# What Does This Fungal Surface Ask of a Binder?

How does a small protein hold a surface that is greasy in one patch, positively charged in the next and negatively charged in a third? Oily side chains want oily partners, charges want their opposites, and exposed backbone wants hydrogen bonds. A binder must answer all three at once.

The surface belongs to an EthD domain-containing protein from the fungus Rachicladosporium, and the sequence shown may be one domain of it. The binder is an 80-residue miniprotein. Its structures and its binding outcomes alike are computed here; nobody has measured them at the bench.

Target sequence: MTNLELKDPKVSAPNSSSDGKIGQGLLKRRAGTSHEAFRQYYIEHHGPVALPWCFAMNVKYYAQIHKPLRWANDAVREKYSQTTDLEQWDAVAKMLFPINFDFAEWFASSSVGKRYFQDVILPDERRFLLSNAMEHLQGVDAGSVVGDRVVLIADGKAAVDFQQWEKLFDATE

Starting binder sequence: MGIVHIPLYDSEGRQVFKLEFNQKTKKFEIYLTFALEMFYPAGLSKKEYKEKAVEILKKVLERNRENLEKFGVDVDEILS

A model of the two together, with the target as the first chain:
């Protein structure tokens, strides 16, 4: 029998002042939309929509990284460029989770988190992201991609107004 | 020729693994992804979860065999 060892998702060192792990993924826009329309919707609508869900997971930092996208350095580019063409991608989602956060356990045990994801997050993603299954998402190592950064949560505090969605999240309970 | 990061997708287009492969030494490491954690059934122990993930990995490696071989990956070696 093969004794394969599967490693947990790769994490970067947290910043020097926080204890956590970073999840980061590339995103593709929905066909038929301009990059400008995608950027505006992602920043001004979907970002705020996601915030109550992020706070429920105790995410302390949430940023979007927008075009133009580049690999952070030559070593990173060498590792990814044979399988990943950044020109086919439109943004990066970057979130700092608690160091011991287990998404599968959280999602299974949080009825509110699950319902909000199914009823609000996922339908909203389908409005502006590529609609084919999850082909609109590819995980990449933290710090691997640079671009135009927009911060939505810093130091555990919202950087944008999300009151409408906070009320909706609270009512989902 | 160097280290290549190869995303591996399930039949629904979700990235369920990342294979880090050294083309010179033929060493590899296989990582789970957040997508796999997000969409797999709740209620499994860590052991049960990883056993199910290995079953999925075997199917994913077979589906991607030709593409993996162009990078120099020996799928049979991984599965052996």
């Amino acid at each position: 029998m093969t004794n394969l060892e599967l490693k947990d998702p790769k994490v970067s060192a947290p910043n020097s002042s926080s204890d956590g792990k970073i999840g980061q993924g590339l995103l593709k826009r929905r066909a038929g939309t301009s990059h400008e329309a995608f950027r505006q919707y992602y920043i001004e609508h979907h970002g705020p929509v996601a915030l109550p869900w992020c706070f429920a997971m105790n995410v302390k930092y949430y940023a979007q990284i927008h075009k133009p996208l580049r690999w952070a350095n030559d070593a990173v580019r060498e590792k990814y460029s044979q399988t990943t063409d950044l020109e086919q991608w439109d943004a990066v989602a970057k979130m700092l989770f608690p160091i011991n956060f287990d998404f599968a356990e959280w999602f299974a045990s949080s009825s509110v988190g699950k319902r909000y994801f199914q009823d609000v997050i996922l339908p909203d993603e389908r409005r502006f992201l590529l609609s084919n299954a999850m082909e609109h998402l590819q995980g990449v190592d933290a710090g691997s991609v640079v671009g135009d950064r927009v911060v939505l949560i810093a130091d555990g505090k919202a950087a944008v107004d999300f009151q409408q969605w906070e009320k909706l999240f609270d009512a989902t309970e | 020729m160097g280290i290549v990061h190869i995303p591996l997708y399930d039949s629904e287009g979700r990235q369920v693994f990342k294979l880090e492969f050294n083309q010179k030494t033929k060493k590899f490491e296989i990582y789970l992804t957040f997508a796999l954690e997000m969409f797999y059934p709740a209620g499994l122990s860590k052991k049960e979860y990883k056993e199910k993930a290995v079953e999925i990995l075997k199917k994913v490696l077979e589906r991607n065999r030709e593409n993996l071989e162009k990078f120099g990956v020996d799928v049979d070696e991984i599965l052996s």

Three binder strands and two long helices face the target. Each variant below is built on the running best, the most favored design so far, and replaces it only if predicted to be better.

## 1. Gln15 to Leu

Binder residue Gln15 sits in the loop between the first two strands. What happens if its polar amide becomes a purely oily side chain?

Prediction: a large loss, so the starting design remains the running best. Gln15 rests against the target's Gln138 and its side chain hydrogen-bonds to the backbone of Gly139. With Leu15, the model finds no dependable placement for the binder. A likely reason is that leucine's side chain cannot form hydrogen bonds.

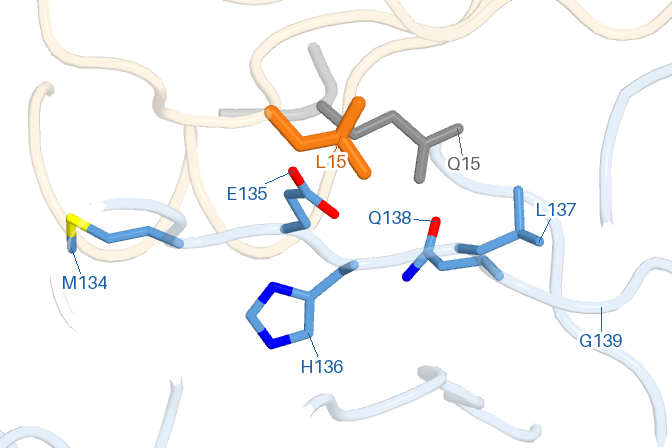
Gln15 to Leu, with the old side chain in gray, the new one in orange and target residues, including Gln138 and Gly139, in blue. In every panel, a dashed line is a polar contact in that particular model; the discussion ignores those that don't recur across predictions.

## 2. Ile3 to Asp

Ile3 lies near the start of the binder's first strand. Can this position take a negative charge?

Prediction: the substitution brings a large loss and is dropped. Ile3 makes only slight contact with the target's Glu78 and Lys79, and the Asp3 variant has no trustworthy pose. Asp3 might suit Lys79 but not Glu78, and it gives up an oily side chain. Such light contacts do not fully explain so large an effect.

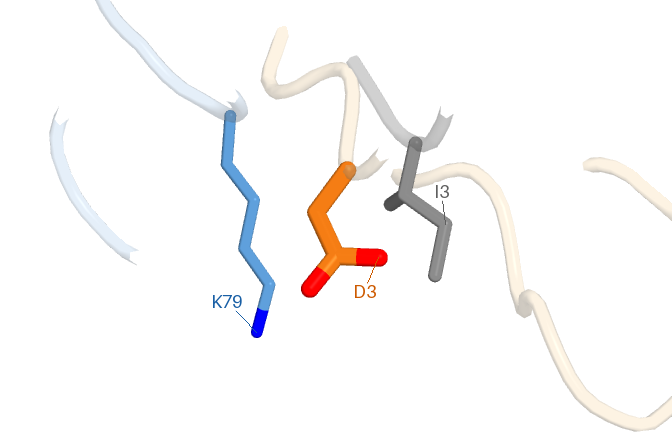
Ile3 to Asp, laid onto the earlier design's pose, with the target's Lys79.

## 3. Ile30 to Gln and Tyr31 to Trp

These neighbors sit on the binder's third strand. What if one turns polar while the other becomes a larger aromatic?

Prediction: together they produce a large loss, and the running best stands. Ile30 packs against the target's Leu6 and shares a backbone-to-backbone hydrogen bond with Lys7; Tyr31 covers Lys7 and Lys10. The variant's binding pose is too uncertain to read. Polar Gln30 probably suits Leu6 poorly, but the pair cannot tell us which substitution does the harm.

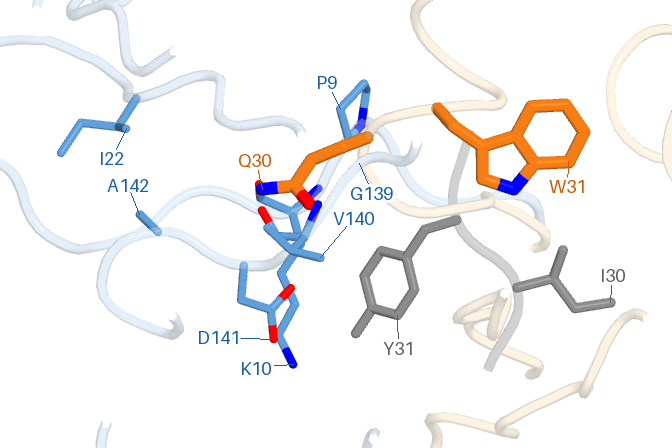
Ile30 to Gln and Tyr31 to Trp, laid onto the earlier design's pose, near the target's Pro9, Lys10 and Asp141.

## 4. Ile3 to Lys

Back to the first strand: if Ile3 takes a positive charge instead, does the answer change?

Prediction: a plain loss, smaller than the one for Asp3, and the substitution is not kept. The slight contacts with the target's Glu78 and Lys79 again give way to an unreliable pose. Since either charge is unfavorable, the shared problem may be the loss of an oily side chain.

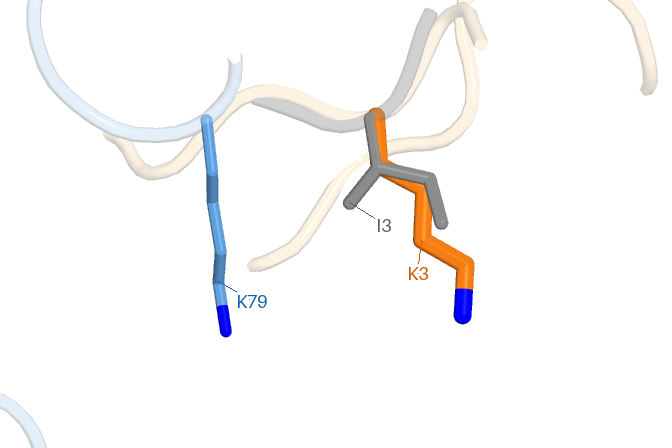
Ile3 to Lys, with the target's Lys79.

## 5. Tyr49 to Arg

Tyr49 is on the binder's second helix. What might a long, positively charged side chain do there?

Prediction: a plain gain, making this variant the new running best. Tyr49 has no lasting contact with the target, whereas Arg49 forms a salt bridge with Asp102 and lies against Ala104. Opposite charges plausibly account for the benefit. Elsewhere, the binder's Glu20 gains a salt bridge with the target's Lys79, while His5 loses a hydrogen bond to Tyr80.

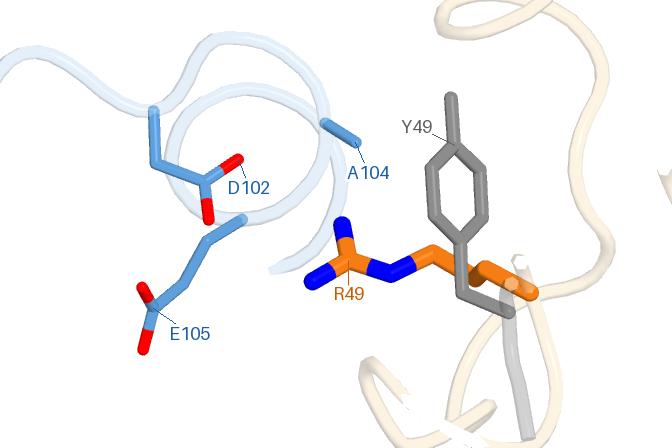
Tyr49 to Arg, with the target's Asp102, Ala104 and Glu105.

## 6. Phe39 to His

Phe39 is on the first helix. Does the site need this large, oily ring?

Prediction: no clear change, so Phe39 stays. The phenylalanine packs against the target's Met134, a contact that His39 does not keep. In exchange, the binder's Gln15 gains a backbone-to-backbone hydrogen bond with Glu135, and Arg49 a salt bridge with Glu105. These gains may offset the lost oily contact.

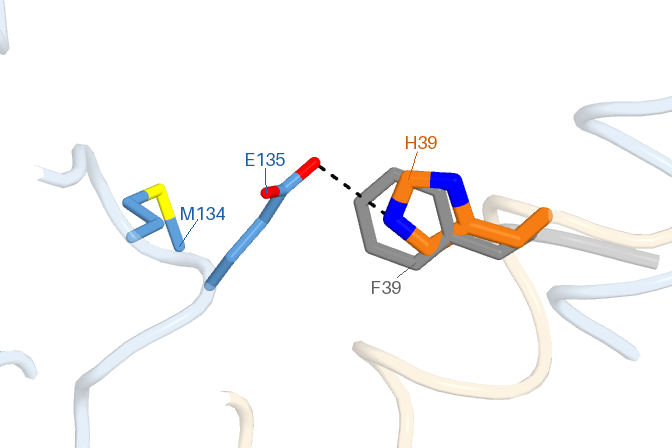
Phe39 to His, with the target's Met134 and Glu135.

## 7. Phe17 to Tyr and Lys18 to Met

Both residues are on the second strand. What if the first gains a hydroxyl while the second loses its charge?

Prediction: this double variant suffers a large loss and goes no further. Phe17 packs against the target's Leu6, while Lys18 lightly meets Lys10, Gly139 and Asp141. After the substitutions, no pose is secure enough to interpret. A hydroxyl near Leu6 could be unwelcome, but the two effects remain tangled.

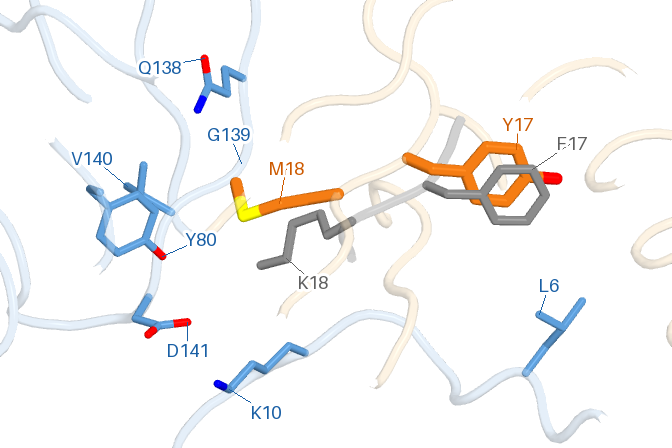
Phe17 to Tyr and Lys18 to Met, laid onto the earlier design's pose, near the target's Leu6, Lys10 and Asp141.

## 8. Val54 to Leu

Val54 is on the second helix. Is a slightly larger oily side chain any better?

Prediction: binding is expected to stay about level, and Val54 is retained. Valine touches the target's Leu6; Leu54 reaches Met1 and Leu4 as well, and the binder's Phe28 also meets Leu4. Both side chains are oily, which fits the similar result, though the contacts do not show why the extra ones bring no benefit.

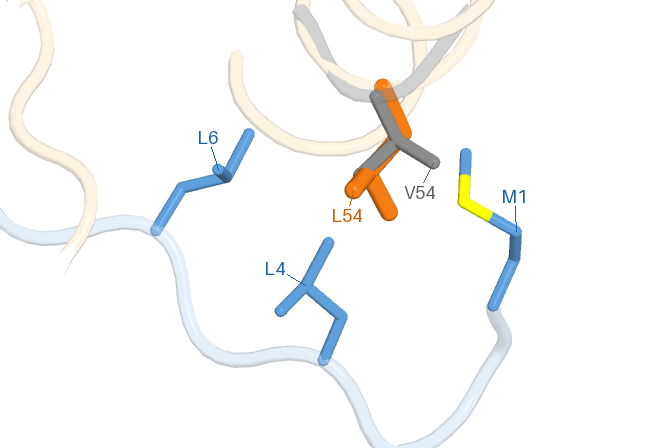
Val54 to Leu, with the target's Met1, Leu4 and Leu6.

## 9. Gln23 to His and Tyr31 to Leu

Gln23 is in the loop after the second strand, and Tyr31 is on the third. Can the latter do without its aromatic ring?

Prediction: a large loss for the pair, with the running best unchanged. Gln23 only grazes the target's Gln82, whereas Tyr31 covers Lys7 and Lys10. The variant offers no firm pose. Losing the aromatic ring beside two lysines may matter, but His23 cannot be ruled out as a cause.

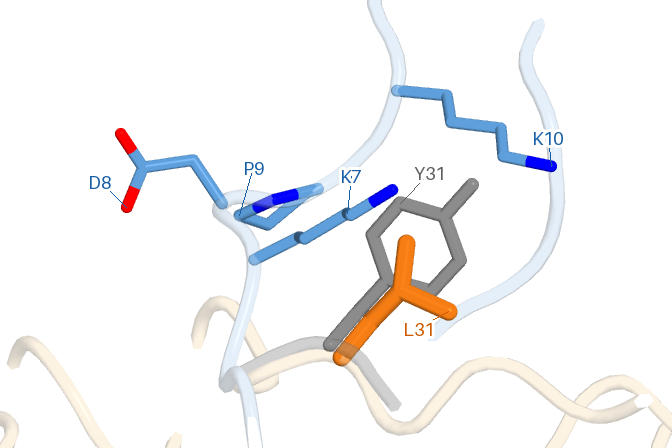
Tyr31 to Leu, with the target's Lys7, Asp8, Pro9 and Lys10.

## 10. Gln15 to Tyr and Phe71 to Tyr

One residue lies in the first loop, the other far along the second helix. Would a tyrosine at each serve?

Prediction: no, the expected result is a large loss, and neither substitution is carried forward. Gln15 contacts the target's Gln138 and hydrogen-bonds to Gly139's backbone; Phe71 packs against Gln82 and Thr83. Neither set of contacts can be confirmed in the variant. Tyr15 is polar yet much bulkier than glutamine, which may be a problem, but the test does not separate the two positions.

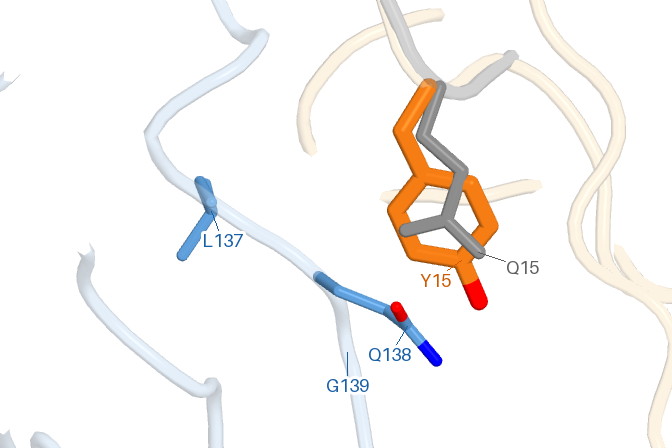
Gln15 to Tyr, laid onto the earlier design's pose, with the target's Leu137, Gln138 and Gly139.

## 11. Tyr31 to Pro

Now Tyr31 changes alone. Can a strand accept proline here?

Prediction: a large loss, and Tyr31 stays. Its contacts with the target's Lys7 and Lys10 are replaced by a pose too doubtful to use. Proline removes the aromatic ring and also lacks the backbone hydrogen that strands commonly use for pairing, so either change could contribute.

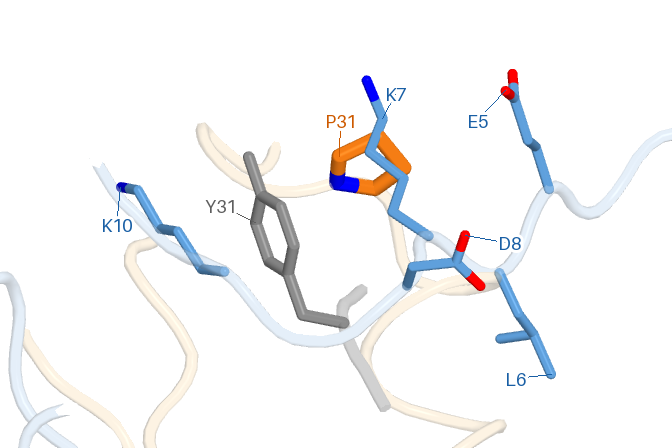
Tyr31 to Pro, laid onto the earlier design's pose, near the target's Leu6, Lys7 and Lys10.

## 12. Ile6 to Thr

Ile6 is in the middle of the first strand. What if it becomes smaller and more polar?

Prediction: the loss is large, so the variant is set aside. Both Ile6 and Thr6 only graze the target's Thr83, so the direct contact explains little. Elsewhere, the binder's Pro7 no longer packs against Thr83, and Arg49 loses its salt bridge with Asp102. The loss of oily surface may disturb the binder itself, but that is only an inference.

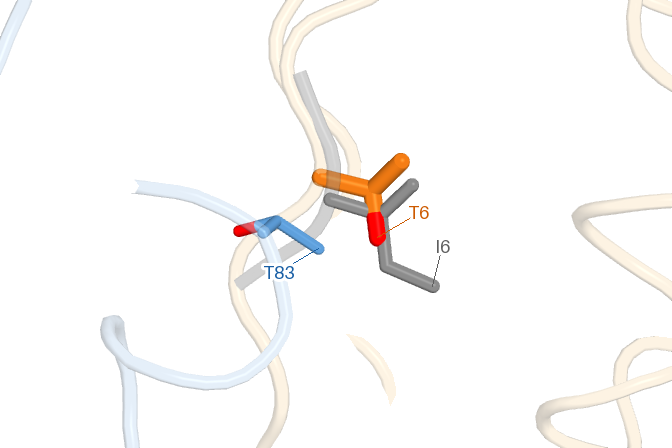
Ile6 to Thr, with the target's Thr83.

## 13. Val4 to Leu and Thr33 to Leu

Val4 is on the first strand; Thr33 sits just before the first helix. Does more oily bulk help at both?

Prediction: a large loss for the combination, which is not adopted. Val4 packs against the target's Gln82, and Thr33 lightly meets Pro9. With two leucines, the placement becomes unreliable. Extra size may fit badly, but neither substitution can be blamed alone.

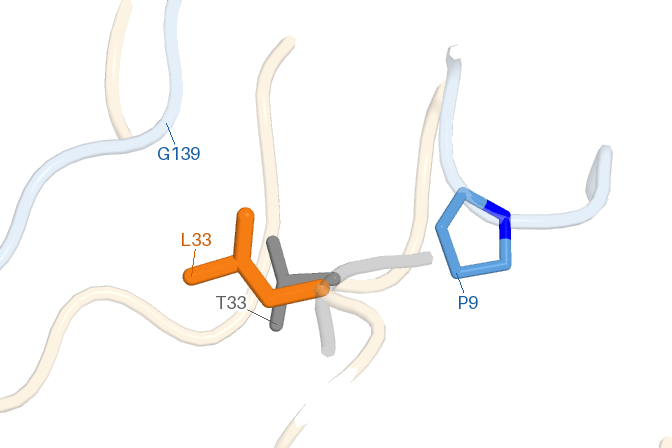
Thr33 to Leu, laid onto the earlier design's pose, with the target's Pro9 and Gly139.

## 14. Phe17 to Leu and Phe34 to Lys

Two aromatic rings change, one on the second strand and one at the start of the first helix. Can the site spare them?

Prediction: a large loss, leaving the running best in place. Phe17 packs against the target's Leu6, and Phe34 against Pro9 and Val11. The variant yields no pose worth trusting. A charged Lys34 is a poor match for such oily neighbors, though Leu17 may share the blame.

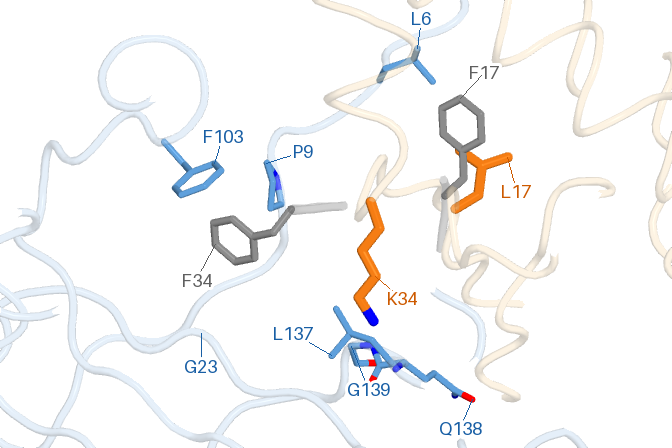
Phe17 to Leu and Phe34 to Lys, laid onto the earlier design's pose, near the target's Leu6, Pro9 and Phe103.

## 15. Gln15 to Asn

Gln15 returns once more. What if the amide stays but its side chain becomes shorter?

Prediction: a plain gain, and Asn15 joins the running best. Like Gln15, it touches the target's Gln138 and hydrogen-bonds to Gly139's backbone. The binder's Phe34 also gains contact with the target's Gly23. Keeping the amide plausibly preserves the interaction, but the contacts do not clearly show why the shorter version is favored.

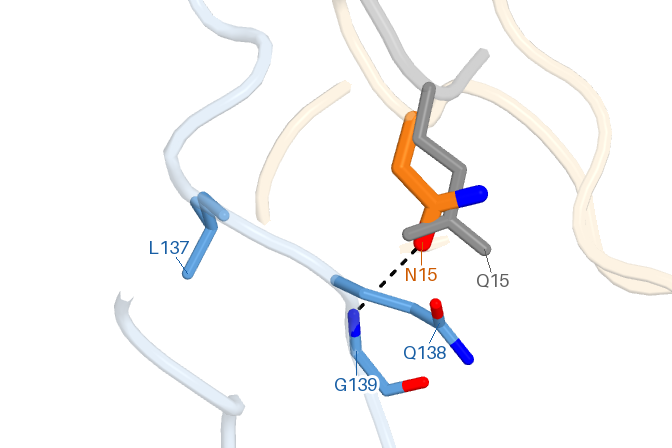
Gln15 to Asn, with the target's Leu137, Gln138 and Gly139.

## 16. Glu20 to Arg

Glu20 is on the second strand. What follows from reversing its charge?

Prediction: a large loss, so Glu20 remains. It forms salt bridges with the target's Lys10 and Lys79, despite having Asp141 nearby. Arg20 loses both and faces Lys10 with a like charge, a probable reason for the loss. New contacts elsewhere, such as the binder's Met38 with Met134, do not make up for it.

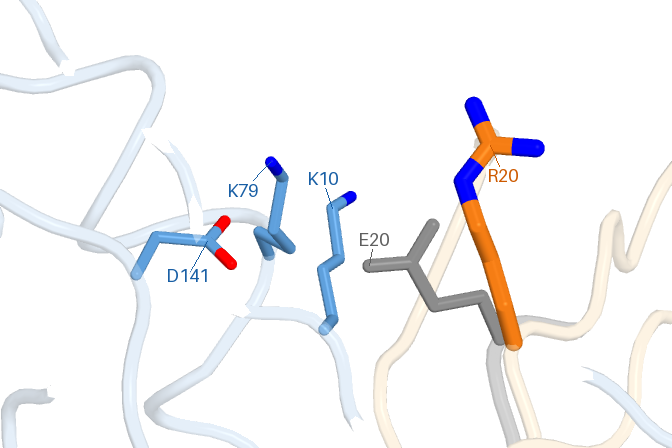
Glu20 to Arg, with the target's Lys10, Lys79 and Asp141.

## 17. Lys18 to Ala and Gln23 to Arg

Lys18 is on the second strand, and Gln23 is in the loop that follows. What if a charge leaves one position and appears at the other?

Prediction: a plain gain for the pair, which becomes the running best. Lys18 gives up a salt bridge with the target's Asp141, and Ala18 makes no lasting contact. Arg23 keeps the hydrogen bond to Gln82 that Gln23 makes. Elsewhere, the binder's Tyr40 meets Ala104, while Lys50 gains a salt bridge with Asp8 and a hydrogen bond to Leu6's backbone. Removing Lys18 also removes a positive charge near Lys10, which may help, but the pair does not isolate that effect.

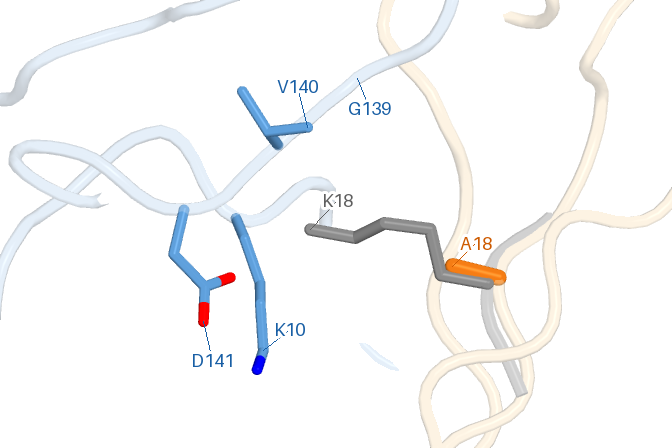
Lys18 to Ala, with the target's Lys10, Gly139, Val140 and Asp141.

## The design that emerges

The overall best carries Tyr49 to Arg, Gln15 to Asn, Lys18 to Ala and Gln23 to Arg. Together they amount to a large predicted gain over the start.

Final binder sequence: MGIVHIPLYDSEGRNVFALEFNRKTKKFEIYLTFALEMFYPAGLSKKERKEKAVEILKKVLERNRENLEKFGVDVDEILS

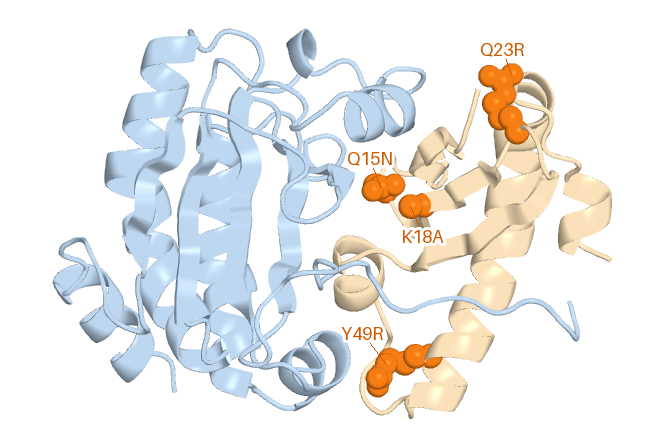
The whole final complex, with the target in pale blue, the binder in pale orange and the side chains that differ from the start as orange spheres.

## What does this target want from a binder?

The predictions favor matching each patch in kind. Beside the target's Gly139, binder position 15 wants a compact amide: Asn is favored over Gln, while Leu fares badly alone and Tyr fares badly alongside another substitution. Near Lys10 and Lys79, position 20 wants a negative charge, and Arg is strongly disfavored. Near Asp102, position 49 benefits from positively charged Arg.

On the first strand, Ile is preferred at positions 3 and 6 over the more polar choices tried, even though their direct contacts are slight. On the third strand, Tyr31 is best kept. Proline fails there by itself; Trp and Leu appear only in losing pairs, so their separate effects are unknown. The same caution covers Phe17, Ile30, Phe34 and Phe71, whose aromatic or oily contacts look worth preserving but are never tested alone.

Some places are more forgiving. Position 39 accepts Phe or His, and position 54 accepts Val or Leu, with little expected difference. Lys18 appears dispensable when Arg23 accompanies its change to Ala. What the predictions advise against, then, is placing like charges together at position 20, losing the amide at position 15, or putting proline at position 31.